User: The target is a DUF2237 domain-containing protein from Dothideomycetes.

Target sequence: MSKSLNVLKQPLALHSTSPMTGYLRTGYCEVPASDFGNHSIAAEVTEEFLDFSARQGNDLRPIPGMKGGCKWCLCASRWLEAFQAKDREPAGEKIVPKVWLGATNEKALGKVRLEDLRGFAVDGDKQ

Starting nanobody, numbered sequentially: DVQLQASGGGSVQAGGSLRLSCVASQNVFSGESAGWYRQVPGSQRERVALIIFEYTQYAGSVEGRFTISRDNAKNSIYLQMNNLKPEDSAVYYCRADLSKNYWGQGTQVTVSS

Predicted complex (target, then binder):
Amino acid sequence: MSKSLNVLKQPLALHSTSPMTGYLRTGYCEVPASDFGNHSIAAEVTEEFLDFSARQGNDLRPIPGMKGGCKWCLCASRWLEAFQAKDREPAGEKIVPKVWLGATNEKALGKVRLEDLRGFAVDGDKQ
Amino acid sequence: DVQLQASGGGSVQAGGSLRLSCVASQNVFSGESAGWYRQVPGSQRERVALIIFEYTQYAGSVEGRFTISRDNAKNSIYLQMNNLKPEDSAVYYCRADLSKNYWGQGTQVTVSS
Repeated sequence: MSKSLNVLKQPLALHSTSPMTGYLRTGYCEVPASDFGNHSIAAEVTEEFLDFSARQGNDLRPIPGMKGGCKWCLCASRWLEAFQAKDREPAGEKIVPKVWLGATNEKALGKVRLEDLRGFAVDGDKQ
Repeated sequence: DVQLQASGGGSVQAGGSLRLSCVASQNVFSGESAGWYRQVPGSQRERVALIIFEYTQYAGSVEGRFTISRDNAKNSIYLQMNNLKPEDSAVYYCRADLSKNYWGQGTQVTVSS
């Protein structure tokens, strides 16, 4: 009974082992109590996100192989930051990472609305 | 709120070494990028070192001389500064990415020739 749930209240799916991701470096977007940053968002980053987020102080580029298309367990507030900035940024919606609802930890819902995640989900129903 | 406290600065002769420490009130260095910045009066802050997980990156002007490290059990990052030059004189600040507008109080490093 230690398996985490995703935002759909189903067992949390693996996000990525190449690159290895997750706060615990297991490939799952697990959010233990020690994870102050809440790295719950199972994202696929874009180059535009990497640039935008680095300007905001979240520079992921030192991670070997990090580039657009890479899967990563993002801090929920950093996904939200990109989502809220998309209408102000020249690159528009391209700065918002796509998400995998099945691999996004339910703890994301403390920061981000499920409806907003669905708008960028690659694995959920579209509305 | 997250509090960051930088320490370890001081005066040293050129060629000397110093070790800076930054202690956070919260576990903000695990799983996040964190870094050391420096600023001379009248200039913008510049990043000199960054760490995320086991990966590090340095400004070219300090590469090979400075080493960033992290101790998650102590909520701390460090900057070992070797072979210091007068050009390294500055106020050094630490930063955690979760606190995007939060800068710790700086620590003055002064290198005399």

Reply: All structures and binding effects here are predictions, and none is measured.

User: In the first trial, is F53Y with S99D an upgrade?

Reply: Yes, a predicted upgrade, and it becomes the template. In CDR2, Y53 rests against the target's R25 and W72, as phenylalanine does. In CDR3, S99 has no steady contact, while D99 grazes the target's C75, S77 and R78. An acid may suit that arginine's neighborhood, but neither replacement can be credited alone.

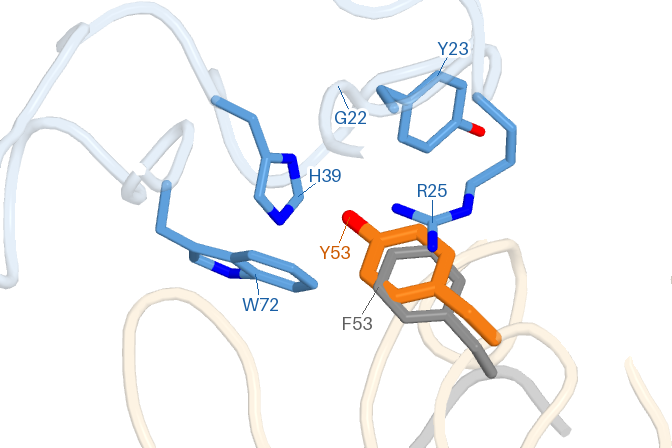
F53Y beside the target's Y23, R25 and W72, with the old side chain gray, the new one orange and target residues blue. These views use one predicted model apiece and draw its polar contacts as dashes; a bond that most other predictions lack is treated as absent in the text.

User: Do E32D and L98A help or hurt?

Reply: They are predicted to help, and both join the template. The shorter D32 in CDR1 keeps the hydrogen bond to the target's H39. A98 gives up leucine's packing on the target's F36 and G37 but keeps its backbone bond to R78. The binder's G31 also regains a backbone bond to H39 that the first trial loses, so smaller side chains may let the loops settle better.

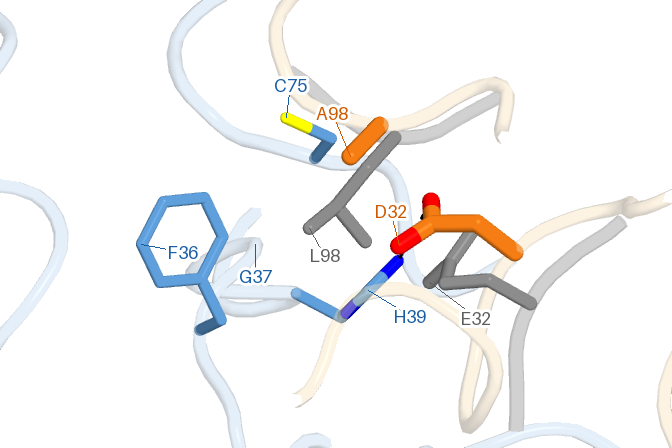
L98A and E32D near the target's F36, G37 and H39.

User: Give me a call on F29E, I52L and Q57V: keep, cut or indifferent?

Reply: Cut; predicted binding worsens sharply. In the template, the binder's F29 has no steady target contact, while I52 and Q57 touch the target's I63 and P62. The variant has no reliable placement, so contacts cannot explain the loss.

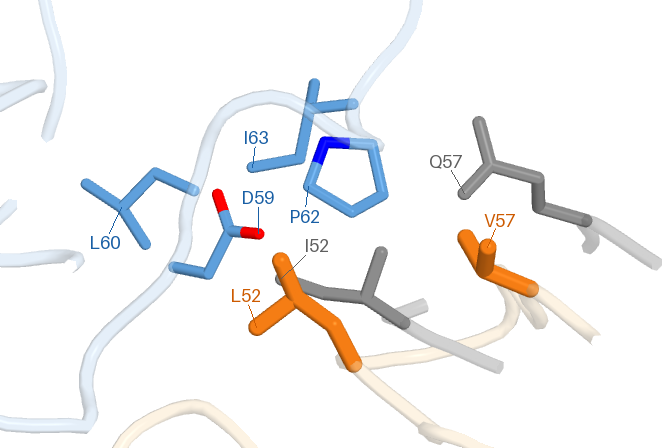
I52L and Q57V beside the target's L60, P62 and I63.

User: Should F29E with G31A keep, gain or lose binding?

Reply: It is expected to lose a great deal. The nanobody shifts, and E29 reaches the target's F36, G37 and K111, forming a salt bridge with the last. But A31 loses glycine's bond to the target's H39, the binder's V2 and Q26 leave F36, and N27 loses its bond to the target's Y23. F29E features in both large losses, so the phenylalanine may support CDR1's shape.

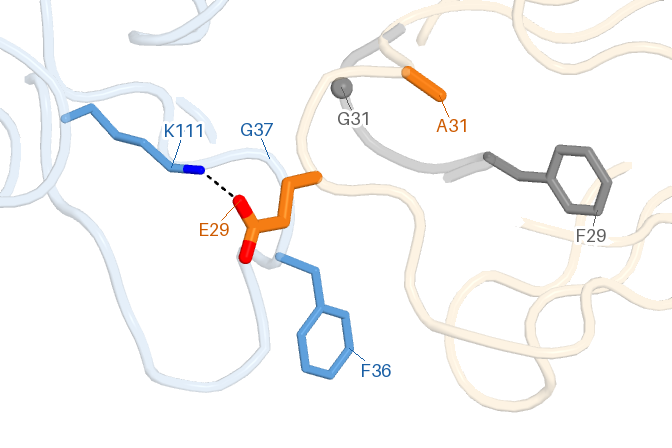
F29E and G31A near the target's F36, G37 and K111, with the old binder laid onto the new pose.

User: Is the V28M, I52L, D97S variant stronger or weaker than the template?

Reply: Stronger in the prediction, making it the new template. M28 takes over valine's contact with the target's F36. L52 adds the target's L60 to the existing I63 contact, plausibly filling that hydrophobic patch better. Where D97 only brushes the target's G57, S97 hydrogen-bonds to R78. The three share the credit.

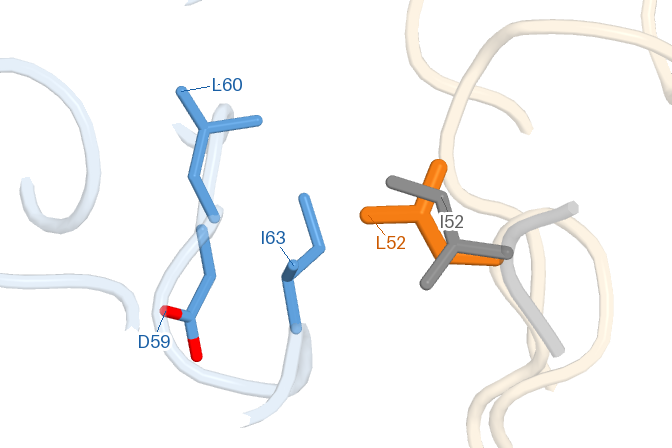
I52L beside the target's D59, L60 and I63.

User: Indicate whether G31A with E54G raises, lowers or preserves binding.

Reply: It lowers predicted binding. A31 leans on the target's Y23 and loses the backbone bond to H39. G54 gives up glutamate's faint contact with the target's R25, although the binder's Y53 gains a hydrogen bond there. Either replacement could be responsible.

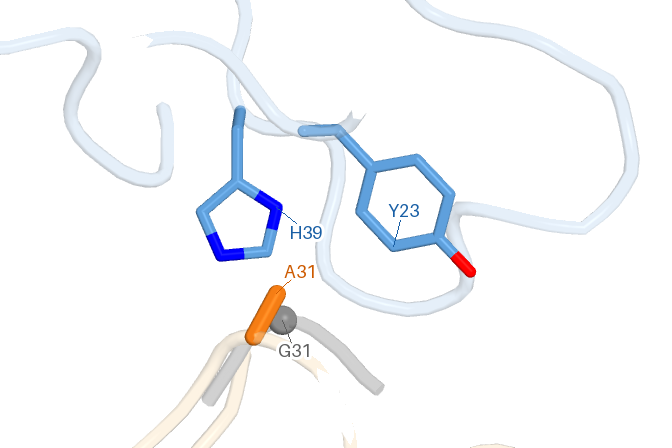
G31A between the target's Y23 and H39.

User: Is G31A with Q57V an upgrade?

Reply: No, a predicted downgrade. V57 touches the target's P62 just as glutamine does, while A31 again trades the target's H39 for Y23. That points toward position 31, where glycine may allow a backbone shape that alanine disfavors.

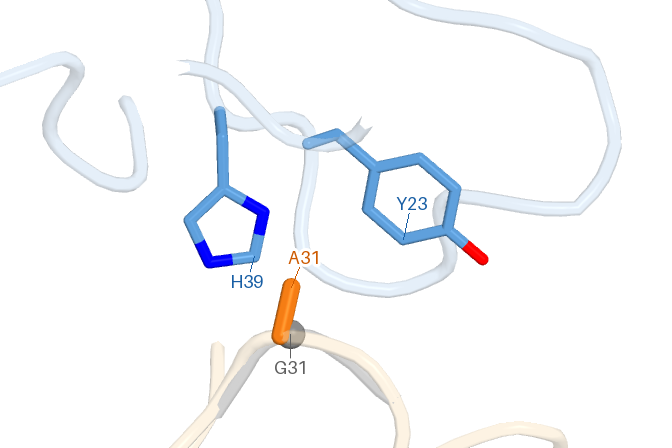
G31A alongside the target's Y23 and H39.

User: Do S30I, Y55E and S97Q help or hurt?

Reply: They hurt badly in the prediction. I30 stays on the target's Y23, but the binder's N27 loses its bond to that residue. E55 keeps the target's P64 and loses I63, putting a charge where an aromatic ring covers nonpolar surface. Q97 exchanges the bond to the target's R78 for bonds to N58 and the D59 backbone, which apparently do not compensate.

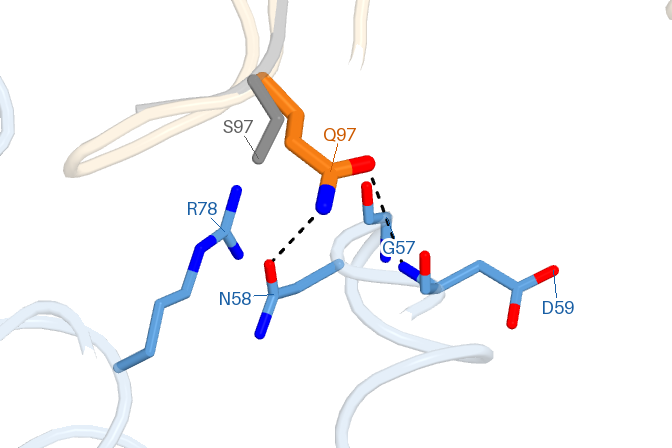
S97Q among the target's G57, N58, D59 and R78.

User: What is the call on Q26F, S30V and Y55I?

Reply: Cut; modelled binding worsens. F26 and V30 retain the contacts with the target's F36 and Y23, respectively, and I55 adds P62 to I63 and P64. However, the binder's N27 loses its bond to the target's S34 backbone. Both trials with a branched hydrophobic residue at 30 disturb N27, hinting that serine fits better.

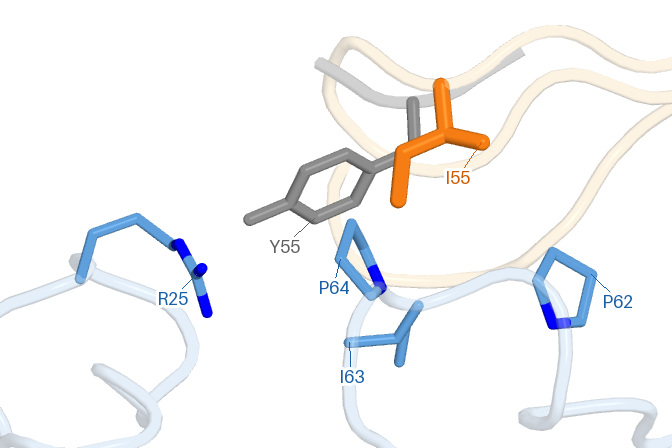
Y55I beside the target's P62, I63 and P64.

User: Is M28V with D32N expected to keep, gain or lose binding?

Reply: Likely to keep it, and the template stands. V28 still meets the target's F36, and N32 still bonds to H39. The binder's S97 gains bonds to the target's G57 and N58, while A98 leaves F36. Position 32 seems to need a hydrogen-bonding group more than a charge.

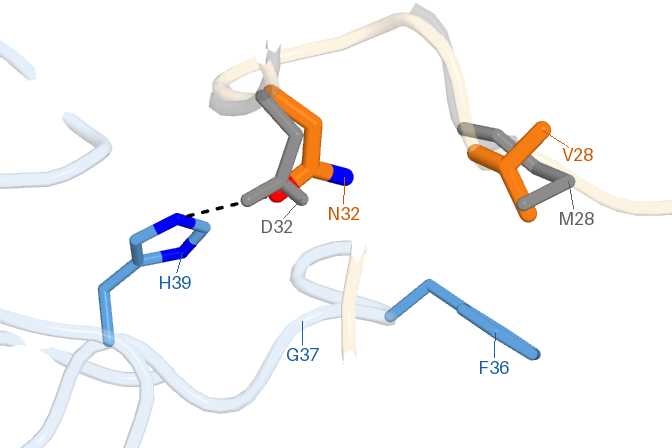
D32N and M28V near the target's F36, G37 and H39.

User: Is the A98M, D99Y variant stronger or weaker?

Reply: Weaker, as predicted binding goes. M98 adds the target's G37 to alanine's contacts, and Y99 skims the same residues as aspartate. Meanwhile the binder's V2 and M28 lose the target's F36, and G31 loses H39. Extra bulk in CDR3 may displace these neighbors, and removing the acid near the target's R78 may also cost something.

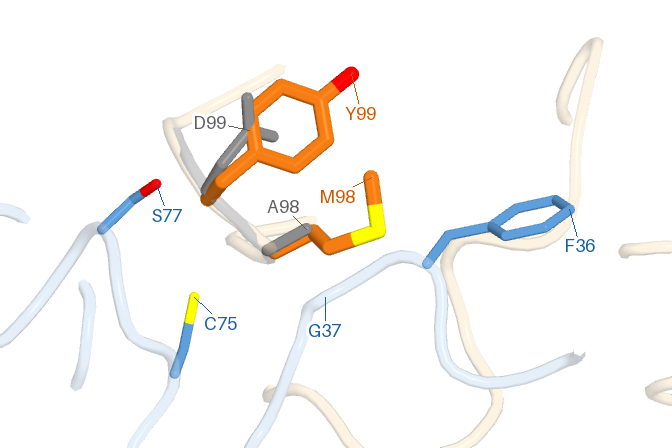
A98M and D99Y near the target's F36, G37, C75 and S77.

User: Does N27L with L52E raise, lower or preserve binding?

Reply: It lowers computed binding greatly. Leucine's side chain cannot make asparagine's hydrogen bonds to the target's Y23 and S34 backbone, and L27 hardly reaches the surface. E52 loses the target's L60 and sets a charge against I63, near acidic D59. The binder's G31 also loses H39. Both replacements look chemically mismatched.

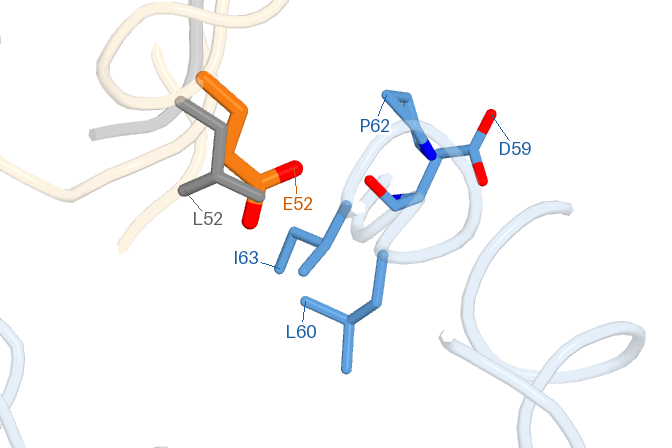
L52E beside the target's D59, L60, P62 and I63.

User: Is G31V with S97Q an upgrade?

Reply: No, the prediction is a downgrade. Like alanine, V31 touches the target's Y23 in place of bonding to H39. The longer Q97 lies against the target's G57 and N58 and bonds to N58, giving up serine's bond to R78. Either lost bond could matter.

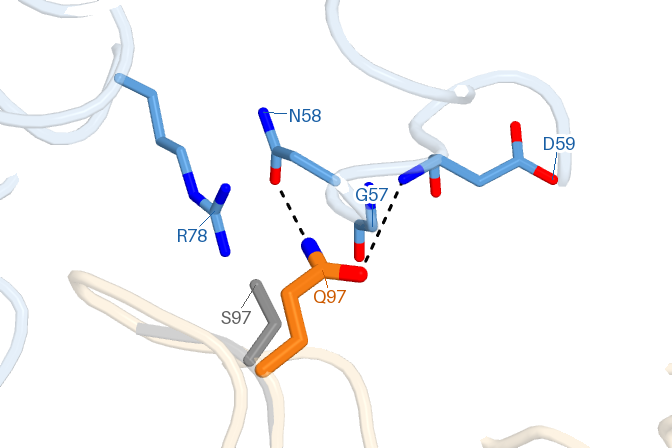
S97Q near the target's G57, N58 and R78.

User: Do N27E, M28W and K100Y help or hurt?

Reply: They are predicted to hurt severely. In the template, N27 bonds to the target's Y23 and S34, M28 rests on F36, and K100 just reaches R78. No dependable complex emerges for the variant, so disruption of CDR1 is only a guess.

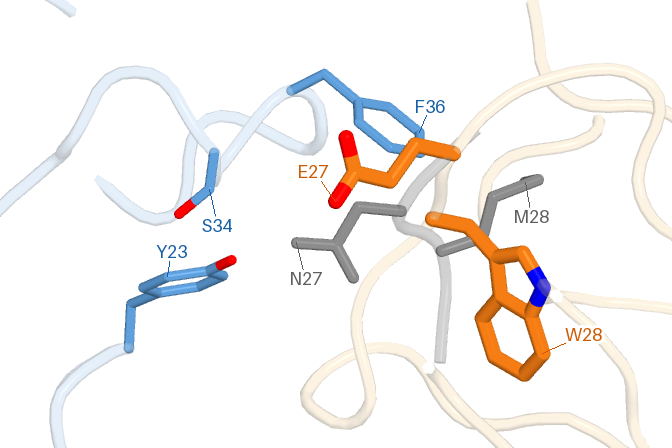
N27E and M28W near the target's Y23, S34 and F36.

User: Keep, cut or indifferent on Y53F with K100R?

Reply: Indifferent; predicted binding is about flat, so the template stays. F53 covers the target's R25 and W72 as tyrosine does, and R100 is as marginal to the target's R78 as lysine is. At 53, the ring appears to matter more than the hydroxyl.

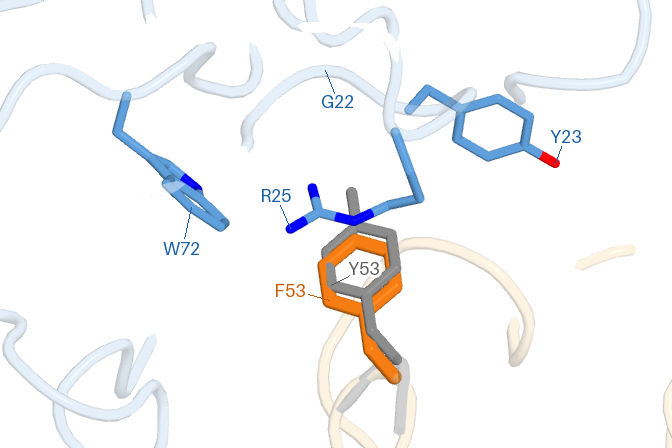
Y53F beside the target's Y23, R25 and W72.

User: Should G31L with Y55F keep, gain or lose binding?

Reply: It is expected to lose binding. F55 preserves tyrosine's contacts with the target's I63 and P64. L31 presses on the target's Y23 and H39 but lacks glycine's backbone bond, making it the likelier cause, even though the binder's L52 and S97 pick up contacts.

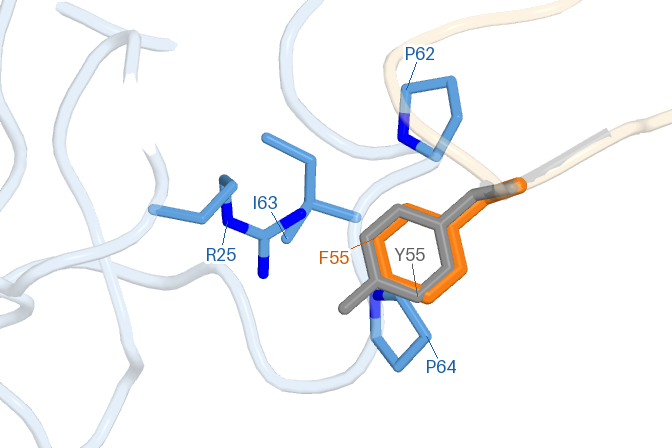
Y55F beside the target's P62, I63 and P64.

User: Is the S97N, N101Q variant stronger or weaker?

Reply: It is modelled as weaker. N97 keeps the bond to the target's R78 and adds one to N58. Q101, however, merely touches the target's G57, losing asparagine's bonds to the Q56 backbone and R78, and the binder's Y102 leaves F36. The extra methylene at 101 may put the amide out of register.

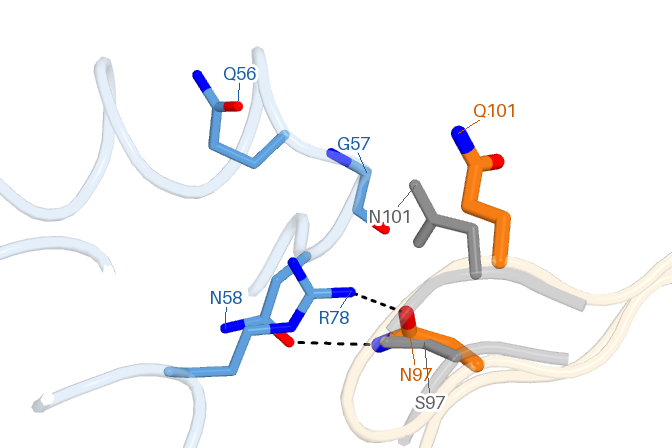
S97N and N101Q among the target's Q56, G57, N58 and R78.

User: Which design is best overall?

Reply: The template from the fifth trial, carrying V28M, E32D, I52L, F53Y, D97S, L98A and S99D. It is predicted to bind far better than the start, with a confidently modelled interface.

Final sequence: DVQLQASGGGSVQAGGSLRLSCVASQNMFSGDSAGWYRQVPGSQRERVALILYEYTQYAGSVEGRFTISRDNAKNSIYLQMNNLKPEDSAVYYCRASADKNYWGQGTQVTVSS

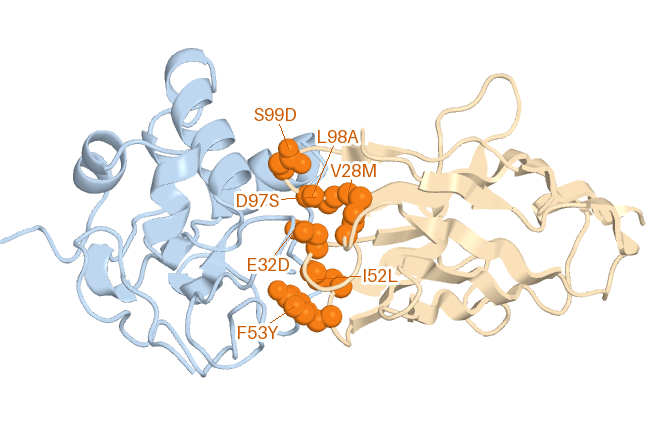
The final complex, with the target pale blue, the binder pale orange and side chains that differ from the start as orange spheres.

User: What does this target want from a binder?

Reply: The predictions favor a cluster around the target's F36, supplied by the binder's V2, Q26, M28 or V28, A98 and Y102. In CDR1, they favor N27 bonding to the target's Y23 and S34, a small S30, and G31 with aspartate or asparagine at 32 to engage the target's H39.

In CDR2, they favor L50, L52, Y55 and Q57 over the target's L60, P62, I63 and P64, with an aromatic ring at 53 against R25 and W72. Framework R47 pairs with the target's D59. In CDR3, S97, the A98 backbone and N101 hydrogen-bond to the target's R78, with D99 close by.

They disfavor glutamate at binder positions 29, 52 and 55, replacing N27 or G31, branched residues at 30, and larger side chains at 97 to 99 or 101. Every trial combines replacements, so these preferences are inferences, with G31 the most repeatedly supported.